The target was a response regulator receiver domain-containing protein from Streptomyces sp. Ag82_O1-15.

Target sequence: MTATSPEGHTGLLRPEGSPVRVLIVEDEPAMAELLSTALGYEGWQTRSVGDAGTAIQAACEFGPDVVVLDMMLPHLDGPTVLRKLRTDLPGVPLLVLSATAKEDVEDRIAGLLRGEDD

Starting minibinder sequence: SLRKEIKELMKKMDKELRKMIDAIPDLIESRRKSDKNGEYIVEIGGFKSNKTVLRKLIEALAQ

Backbone model:
């Protein structure tokens, strides 16, 4: 190792001093790689998945502190993934990436959180 | 020129990525303040259009 070991950015750490863990749900490989690289540069540990079916399993295995979710996935149903994450991992914060206005996204997510499709 | 356009696009993408990166500490700290399940939704505008352009940029640079 070089003498410049863990001097990445002075980002947020877990209470025990280990890196924050970020799960990335993104079906575009180039974007997943970009996000992983950028977040890794901050000193955080990342894992990415491109599929709704594996997102929950990966979250259970990885133990993320936050989930970055690409809401408008052409090959994934973002609202369905959001609902599953809310249901199966209710204490994990979500950062939603969207091209639409924040107000529209919040309305859609609020509907999902109310369980309107009982 | 194409090279200049690529540099400008990378500046825009860096700005959007910075917004995302800056939001993550706030999301985690907000969860620590709540005893209830926190669902935090942060829109980062322009992300999808930047995603498409980023893919094209990466393909162009791989020539």
């Amino acid at each position: 190792m070089t003498a410049t070991s863990p001097e990445g950015h002075t980002g947020l750490l877990r209470p025990e001093g280990s890196p924050v863990r970020v799960l990335i749900v993104e079906d575009e490989p180039a974007m997943a790689e970009l996000l992983s690289t950028a977040l890794g540069y901050e000193g955080w540990q990342t894992r990415s998945v491109g599929d709704a079916g594996t997102a929950i399993q990966a979250a259970c295995e990885f133990g993320p502190d936050v989930v970055v979710l690409d809401m408008m996935l052409p090959h994934l149903d973002g609202p369905t993934v959001l609902r599953k994450l809310r249901t199966d991992l209710p204490g994990v914060p979500l950062l939603v990436l969207s091209a639409t206005a924040k107000e529209d996204v919040e309305d859609r997510i609020a509907g999902l959180l109310r369980g309107e499709d009982d | 020129s194409l090279r200049k356009e690529i540099k400008e696009l990378m500046k825009k993408m860096d700005k959007e990525l910075r917004k995302m990166i800056d939001a993550i500490p706030d999301l985690i700290e907000s969860r620590r303040k709540s005893d209830k399940n926190g669902e935090y939704i942060v829109e980062i505008g322009g992300f999808k259009s930047n995603k498409t352009v980023l893919r094209k940029l990466i393909e162009a640079l791989a020539q």

All structures and binding outcomes described here were predicted by a computer model, not measured.

## Round 1: E43Q

Binder strand residue E43, which only grazed target S98, T100, A101 and K102, became glutamine. The mutation was predicted to be neutral, and the starting sequence remained the working design. Q43 packed against target S98 and the adjoining loop gained backbone hydrogen bonds to target V96 and S98, but these additions brought no evident benefit.

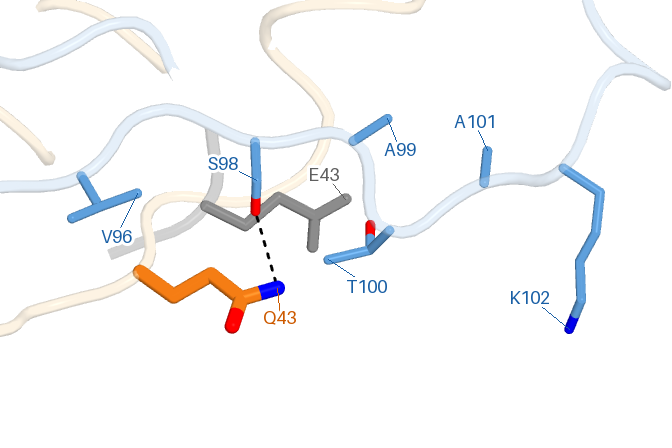
E43Q near target S98 and T100, with the old side chain gray, the new one orange and target residues blue. These views use one predicted model apiece and draw its polar contacts as dashes; the description keeps to bonds found in a majority of the models.

## Round 2: I24R/E39Q/Y40R

In the binder, I24 of helix 1 rested on target W44, while strand residue E39 formed a salt bridge with target R86 and its neighbour Y40 brushed target L94 and L95. Predicted binding was reduced, and the mutations were discarded. The variant could not be placed reliably. A charge at hydrophobic position 24 may have been costly, although no mutation was isolated here.

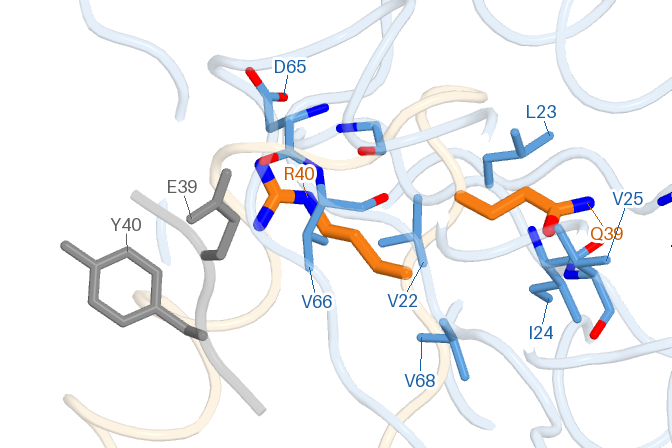
Y40R and E39Q, laid onto the earlier design's pose, with target residues including D65, V66 and V68.

## Round 3: L27S/I28L/I44V

On binder helix 1, L27 contacted target P93 and L95, and I28 sat among target L12, V20, D65 and V66; binder loop residue I44 met target L97. The combination was predicted to be deleterious and was dropped. No dependable binding geometry emerged, perhaps because three hydrophobic side chains had been shrunk or reshaped at once.

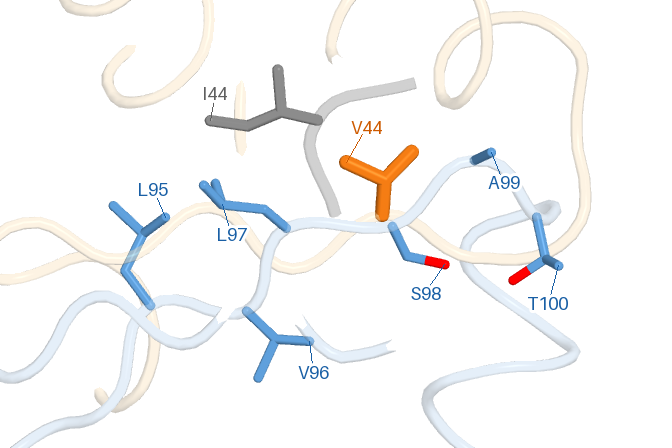
I44V, laid onto the earlier design's pose, with target L95, L97 and S98.

## Round 4: R31F/I41L/L54I

Binder R31, on helix 1, hydrogen-bonded to the target G91 backbone and touched target P93. Strand residue I41 skimmed the target around V96, and L54 of helix 2 lay against target M31 and L34. All three mutations together were predicted to be tolerated, but were not adopted. F31 covered target G91, V92 and P93, L41 reached target V96, and I54 retained only target M31, so gains and losses may have cancelled.

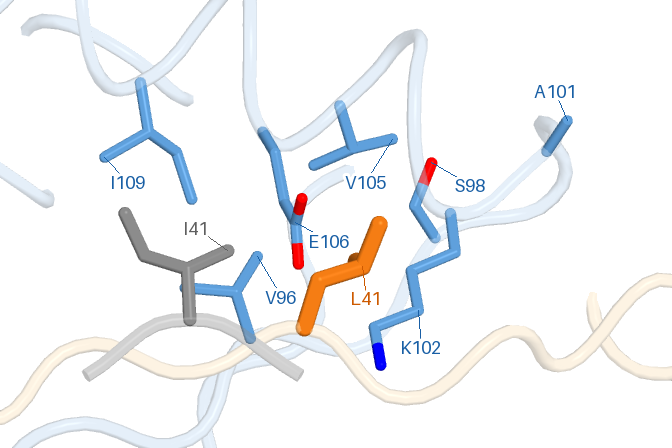
I41L with target V96, V105 and I109.

## Round 5: R31V

Binder R31 was next mutated alone, removing the side chain that hydrogen-bonded to target G91. Predicted binding was essentially unchanged, and the working design kept arginine. Valine still contacted target G91 and P93, suggesting that modest nonpolar packing could substitute for the hydrogen bond.

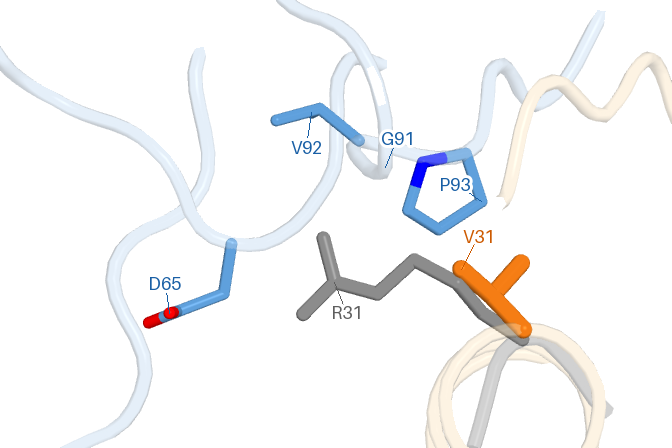
R31V beside target G91, V92 and P93.

## Round 6: E29M

Methionine replaced binder E29, a helix 1 residue in only marginal contact with target L12. The variant was expected to be a weaker binder and was set aside. Its position on the target was uncertain, and the slight original contact did not explain the loss.

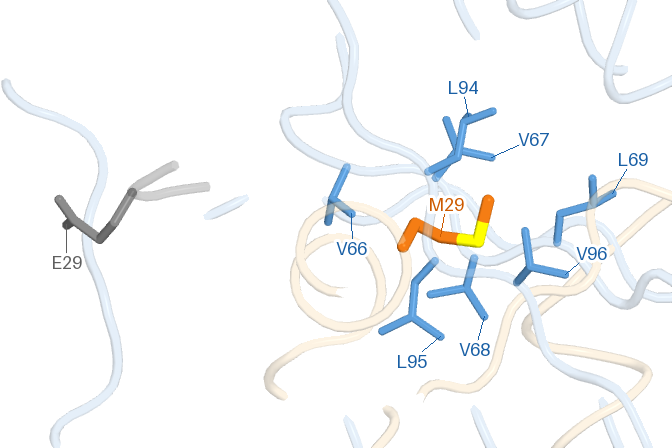
E29M, laid onto the earlier design's pose, with target V66, V68 and L95.

## Round 7: E39Q

This mutation removed the charge from binder strand residue E39, the salt-bridge partner of target R86. It was predicted to be neutral and was not retained. Q39 largely withdrew from target R86, while binder I41 gained packing and V42 a backbone hydrogen bond with target L94. The salt bridge thus appeared dispensable, and E39Q alone did not account for round 2.

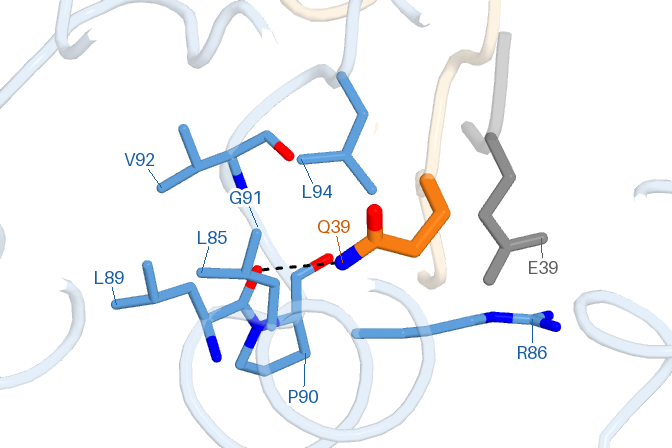
E39Q with target R86, P90 and L94.

## Round 8: I21E/N37L/K48Y

Binder I21, on helix 1, lay against target A38, E42 and W44; loop residue N37 touched target P90, and K48 of helix 2 touched target M72. Predicted to be damaging, the set was rejected. The model offered no trustworthy complex. Repulsion between the new E21 and target E42 was plausible, but could not be separated from the other changes.

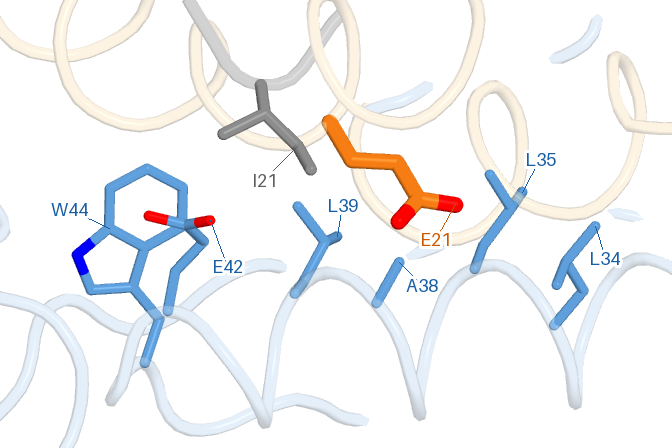
I21E, laid onto the earlier design's pose, with target A38, E42 and W44.

## Round 9: L27M/K48L/I58Y

Before mutation, binder L27 on helix 1 contacted target P93 and L95, while K48 and I58 on helix 2 met target M72 and A30, respectively. Predicted binding was about unchanged, and the working design stood. Because the variant's placement was unreliable, this was weak evidence of tolerance, with no new contacts to interpret.

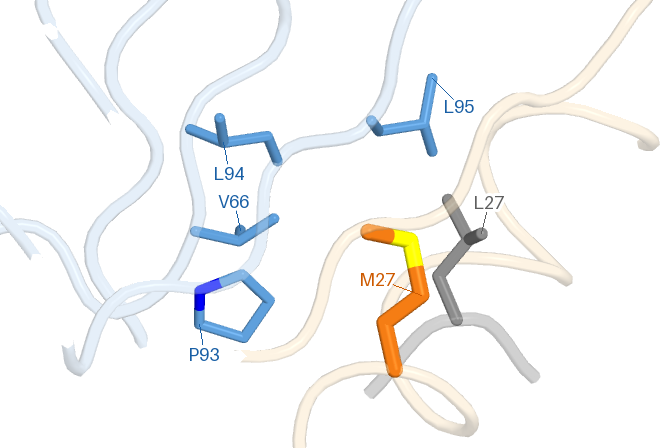
L27M with target V66, P93 and L95.

## Round 10: K51F

Binder K51, on helix 2, formed salt bridges with target E26, D27 and D70 and packed against target E26, E28 and M31. Substituting phenylalanine improved predicted binding, and this variant became the working design. The ring lay across target E28, A30, M31 and L34, and contacts shifted elsewhere, with binder I24 reaching target V66 and binder I41 reaching target L94. Covering the nonpolar face of the target helix probably outweighed the lysine's lost salt bridges.

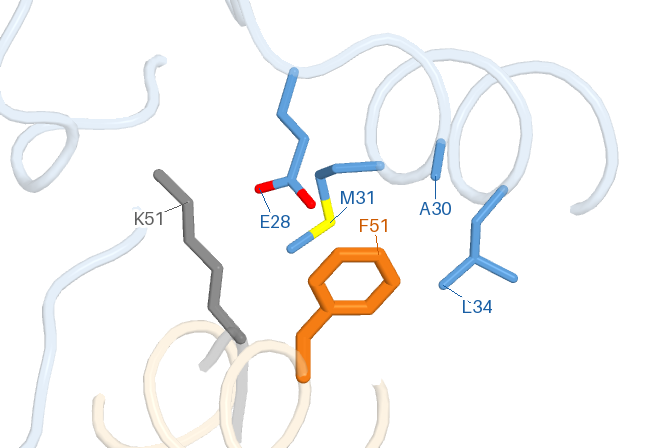
K51F with target E28, A30, M31 and L34, the old binder laid onto the new pose.

## Round 11: R31L/V42L

Binder R31 on helix 1 now packed against target G91 and P93 and still hydrogen-bonded to the former, while strand residue V42 made backbone hydrogen bonds with target L94 and V96. The pair was predicted to be deleterious and was not kept. L31 touched only target P93, and L42 contacted target L95 but lost the backbone bonds. Since position 31 had earlier accepted valine, disturbed strand pairing seemed the likelier cause, though V42L was not tested alone.

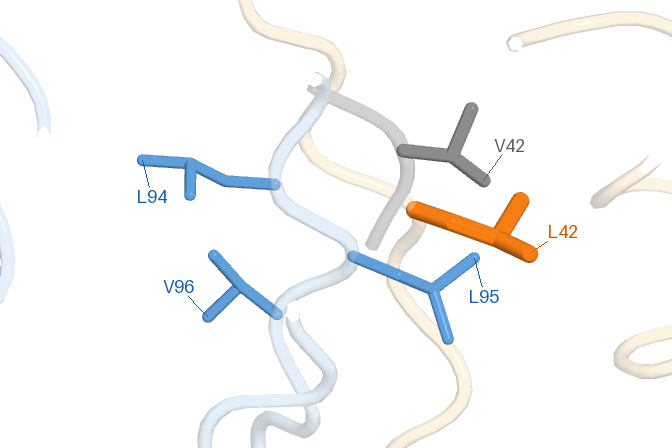
V42L alongside target L94, L95 and V96.

## Round 12: Y40L

Binder strand residue Y40 rested on target P93 and shared a backbone hydrogen bond with target L94. Leucine was predicted to be tolerated here, although tyrosine stayed in the working design. Both interactions survived, which suggested that neither required an aromatic ring.

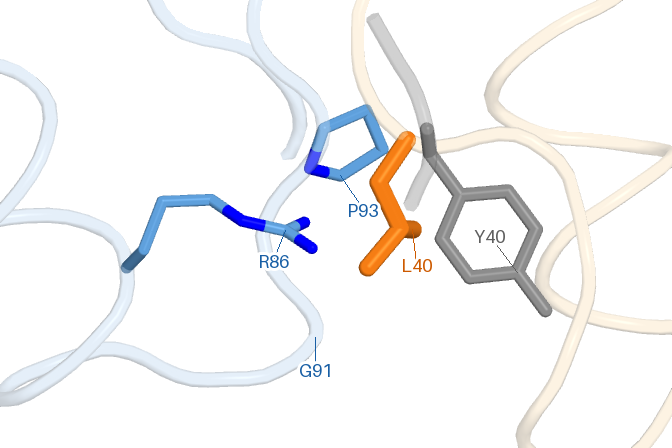
Y40L with target R86, G91 and P93.

## Round 13: L2M/F51L

Near the start of binder helix 1, the L2 backbone hydrogen-bonded to target E116, while F51 on helix 2 covered target E28, A30, M31 and L34. With both mutated, predicted binding was reduced, and neither change was carried forward. M2 lost the hydrogen bond, L51 reached only target M31, and several strand contacts disappeared. Leucine may have been too small to span the patch, but L2M could also have contributed.

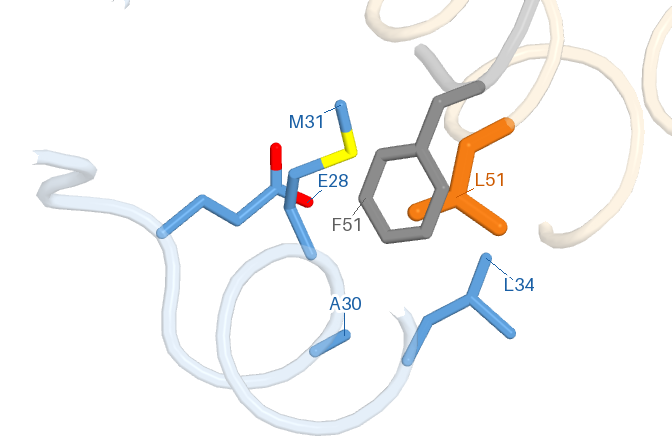
F51L with target E28, A30, M31 and L34.

## Round 14: L2V/F47W/S49T

Binder L2, bonded to target E116, was changed along with two helix 2 residues: F47, which contacted target M31, and S49, which grazed target A99, T100, V105 and R108. The result was expected to be a weaker binder and was discarded. W47 spread over target M31, L34 and L35, T49 remained peripheral, and V2 lacked the hydrogen bond. That loss, shared with round 13, was one possible cause; the broader aromatic contact did not rescue the set.

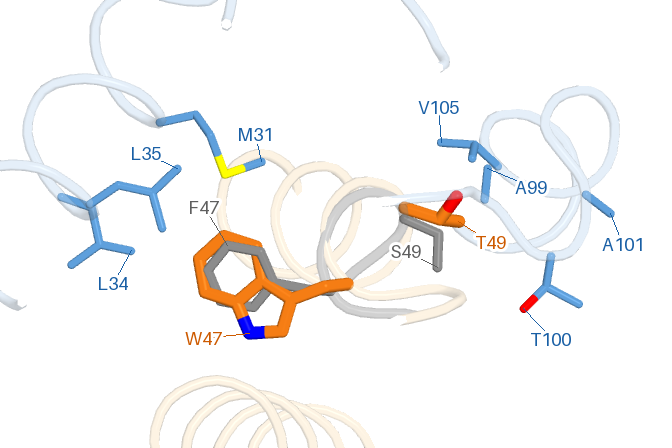
F47W and S49T with target M31, L34, L35, A99 and V105.

## Round 15: I21K/K48R

Binder I21 on helix 1 now touched only target E42. On helix 2, K48 packed against target M31 and D70 and formed salt bridges with target E26 and D70, former partners of binder K51. The double mutation was predicted to be beneficial and entered the working design. K21 formed a salt bridge with target E42 and hydrogen-bonded to the target A38 backbone, while R48 added a salt bridge to target E28 and packing against target M72. Both plausibly complemented the acidic surface better, but their contributions were not separated.

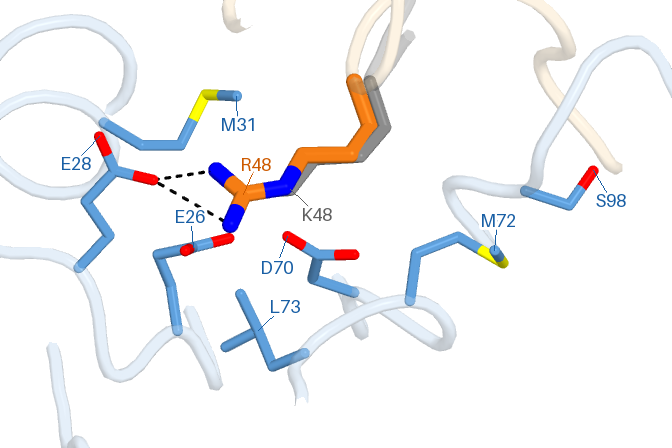
K48R among target E26, E28, M31, D70 and M72.

## Round 16: I28V

Binder I28, on helix 1, was nested among target L12, V20, D65 and V66. Shortening it to valine was predicted to be damaging, so isoleucine was retained. V28 still touched target L12 and D65 but no longer reached target V20 or V66, suggesting that removing a single carbon left this hydrophobic site underfilled.

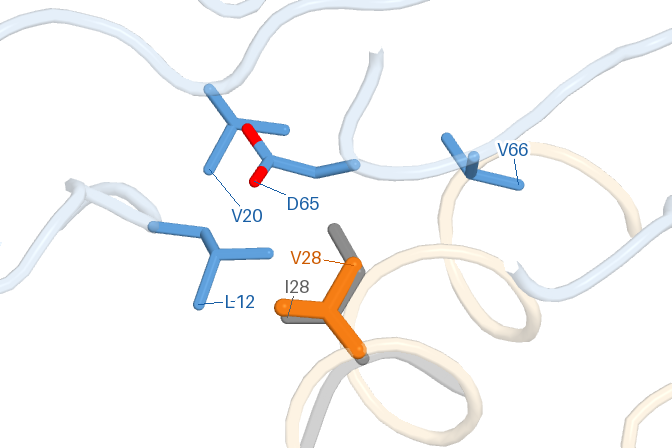
I28V with target L12, V20, D65 and V66.

## Round 17: P25A/I41T/E43D

Binder P25, within helix 1, contacted target L12 and W44. On the strand, I41 touched target L94, and E43 packed against and hydrogen-bonded to target S98. The combination was predicted to be advantageous and became the working design. A25 met target H9, T41 met target V96, and D43 packed against target A99 and hydrogen-bonded to the backbone and side chain of target T100. Binder D22 also gained a hydrogen bond to target H9, although binder M20 lost its hydrophobic contacts. Removing proline may have relaxed the helix, and the shorter acid may have suited the target loop, but no single mutation could be credited.

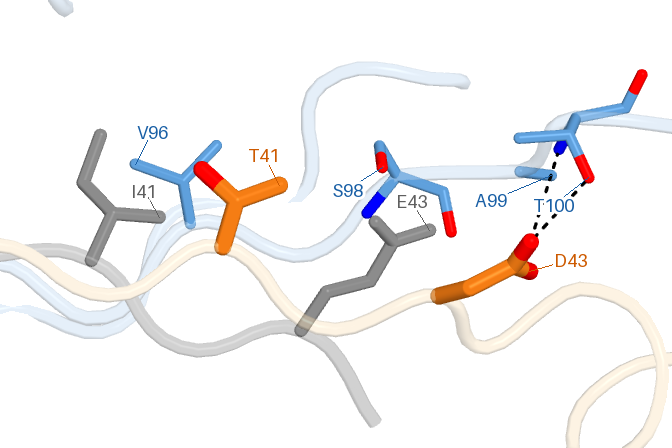
E43D and I41T with target V96, S98, A99 and T100, the old binder laid onto the new pose.

## The final design and the target's preferences

The best design carried I21K/P25A/I41T/E43D/K48R/K51F. Its predicted binding was greatly improved over the start, and its interface was modelled with confidence.

Final sequence: SLRKEIKELMKKMDKELRKMKDAIADLIESRRKSDKNGEYTVDIGGFRSNFTVLRKLIEALAQ

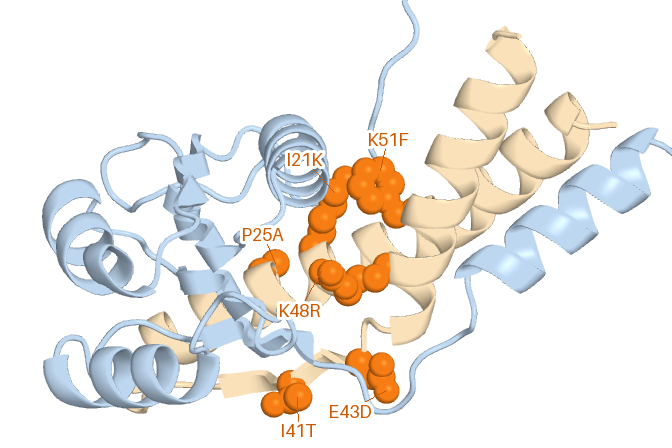
The whole final complex, with the target pale blue, the binder pale orange and side chains that differ from the start as orange spheres.

The predictions favored a binder whose strand and flanking loops paired with the target backbone at L94, V96 and S98, through binder G38, Y40, V42 and I44. Beside this pairing, helix 1 supplied hydrophobic side chains: I24 against target L39, W44, V68 and L95, L27 against target P93 and L95, and I28, long enough to reach target V20 and V66. On helix 2, an aromatic ring at position 51, covering target A30, M31 and L34, was the only predicted gain traced to a single mutation.

The favored combinations also placed basic residues at binder position 21, facing target E42, and position 48, facing target E26, E28 and D70, and included alanine at 25, threonine at 41 and aspartate at 43. Binder positions 31, 39 and 40 appeared more permissive. The predictions argued against shortening binder I28 or replacing E29 with methionine. Less certainly, because the mutations came in groups, they disfavored an acid at binder position 21, a charge at 24, a small polar residue at 27, leucine at 42 or 51, and substitution of L2.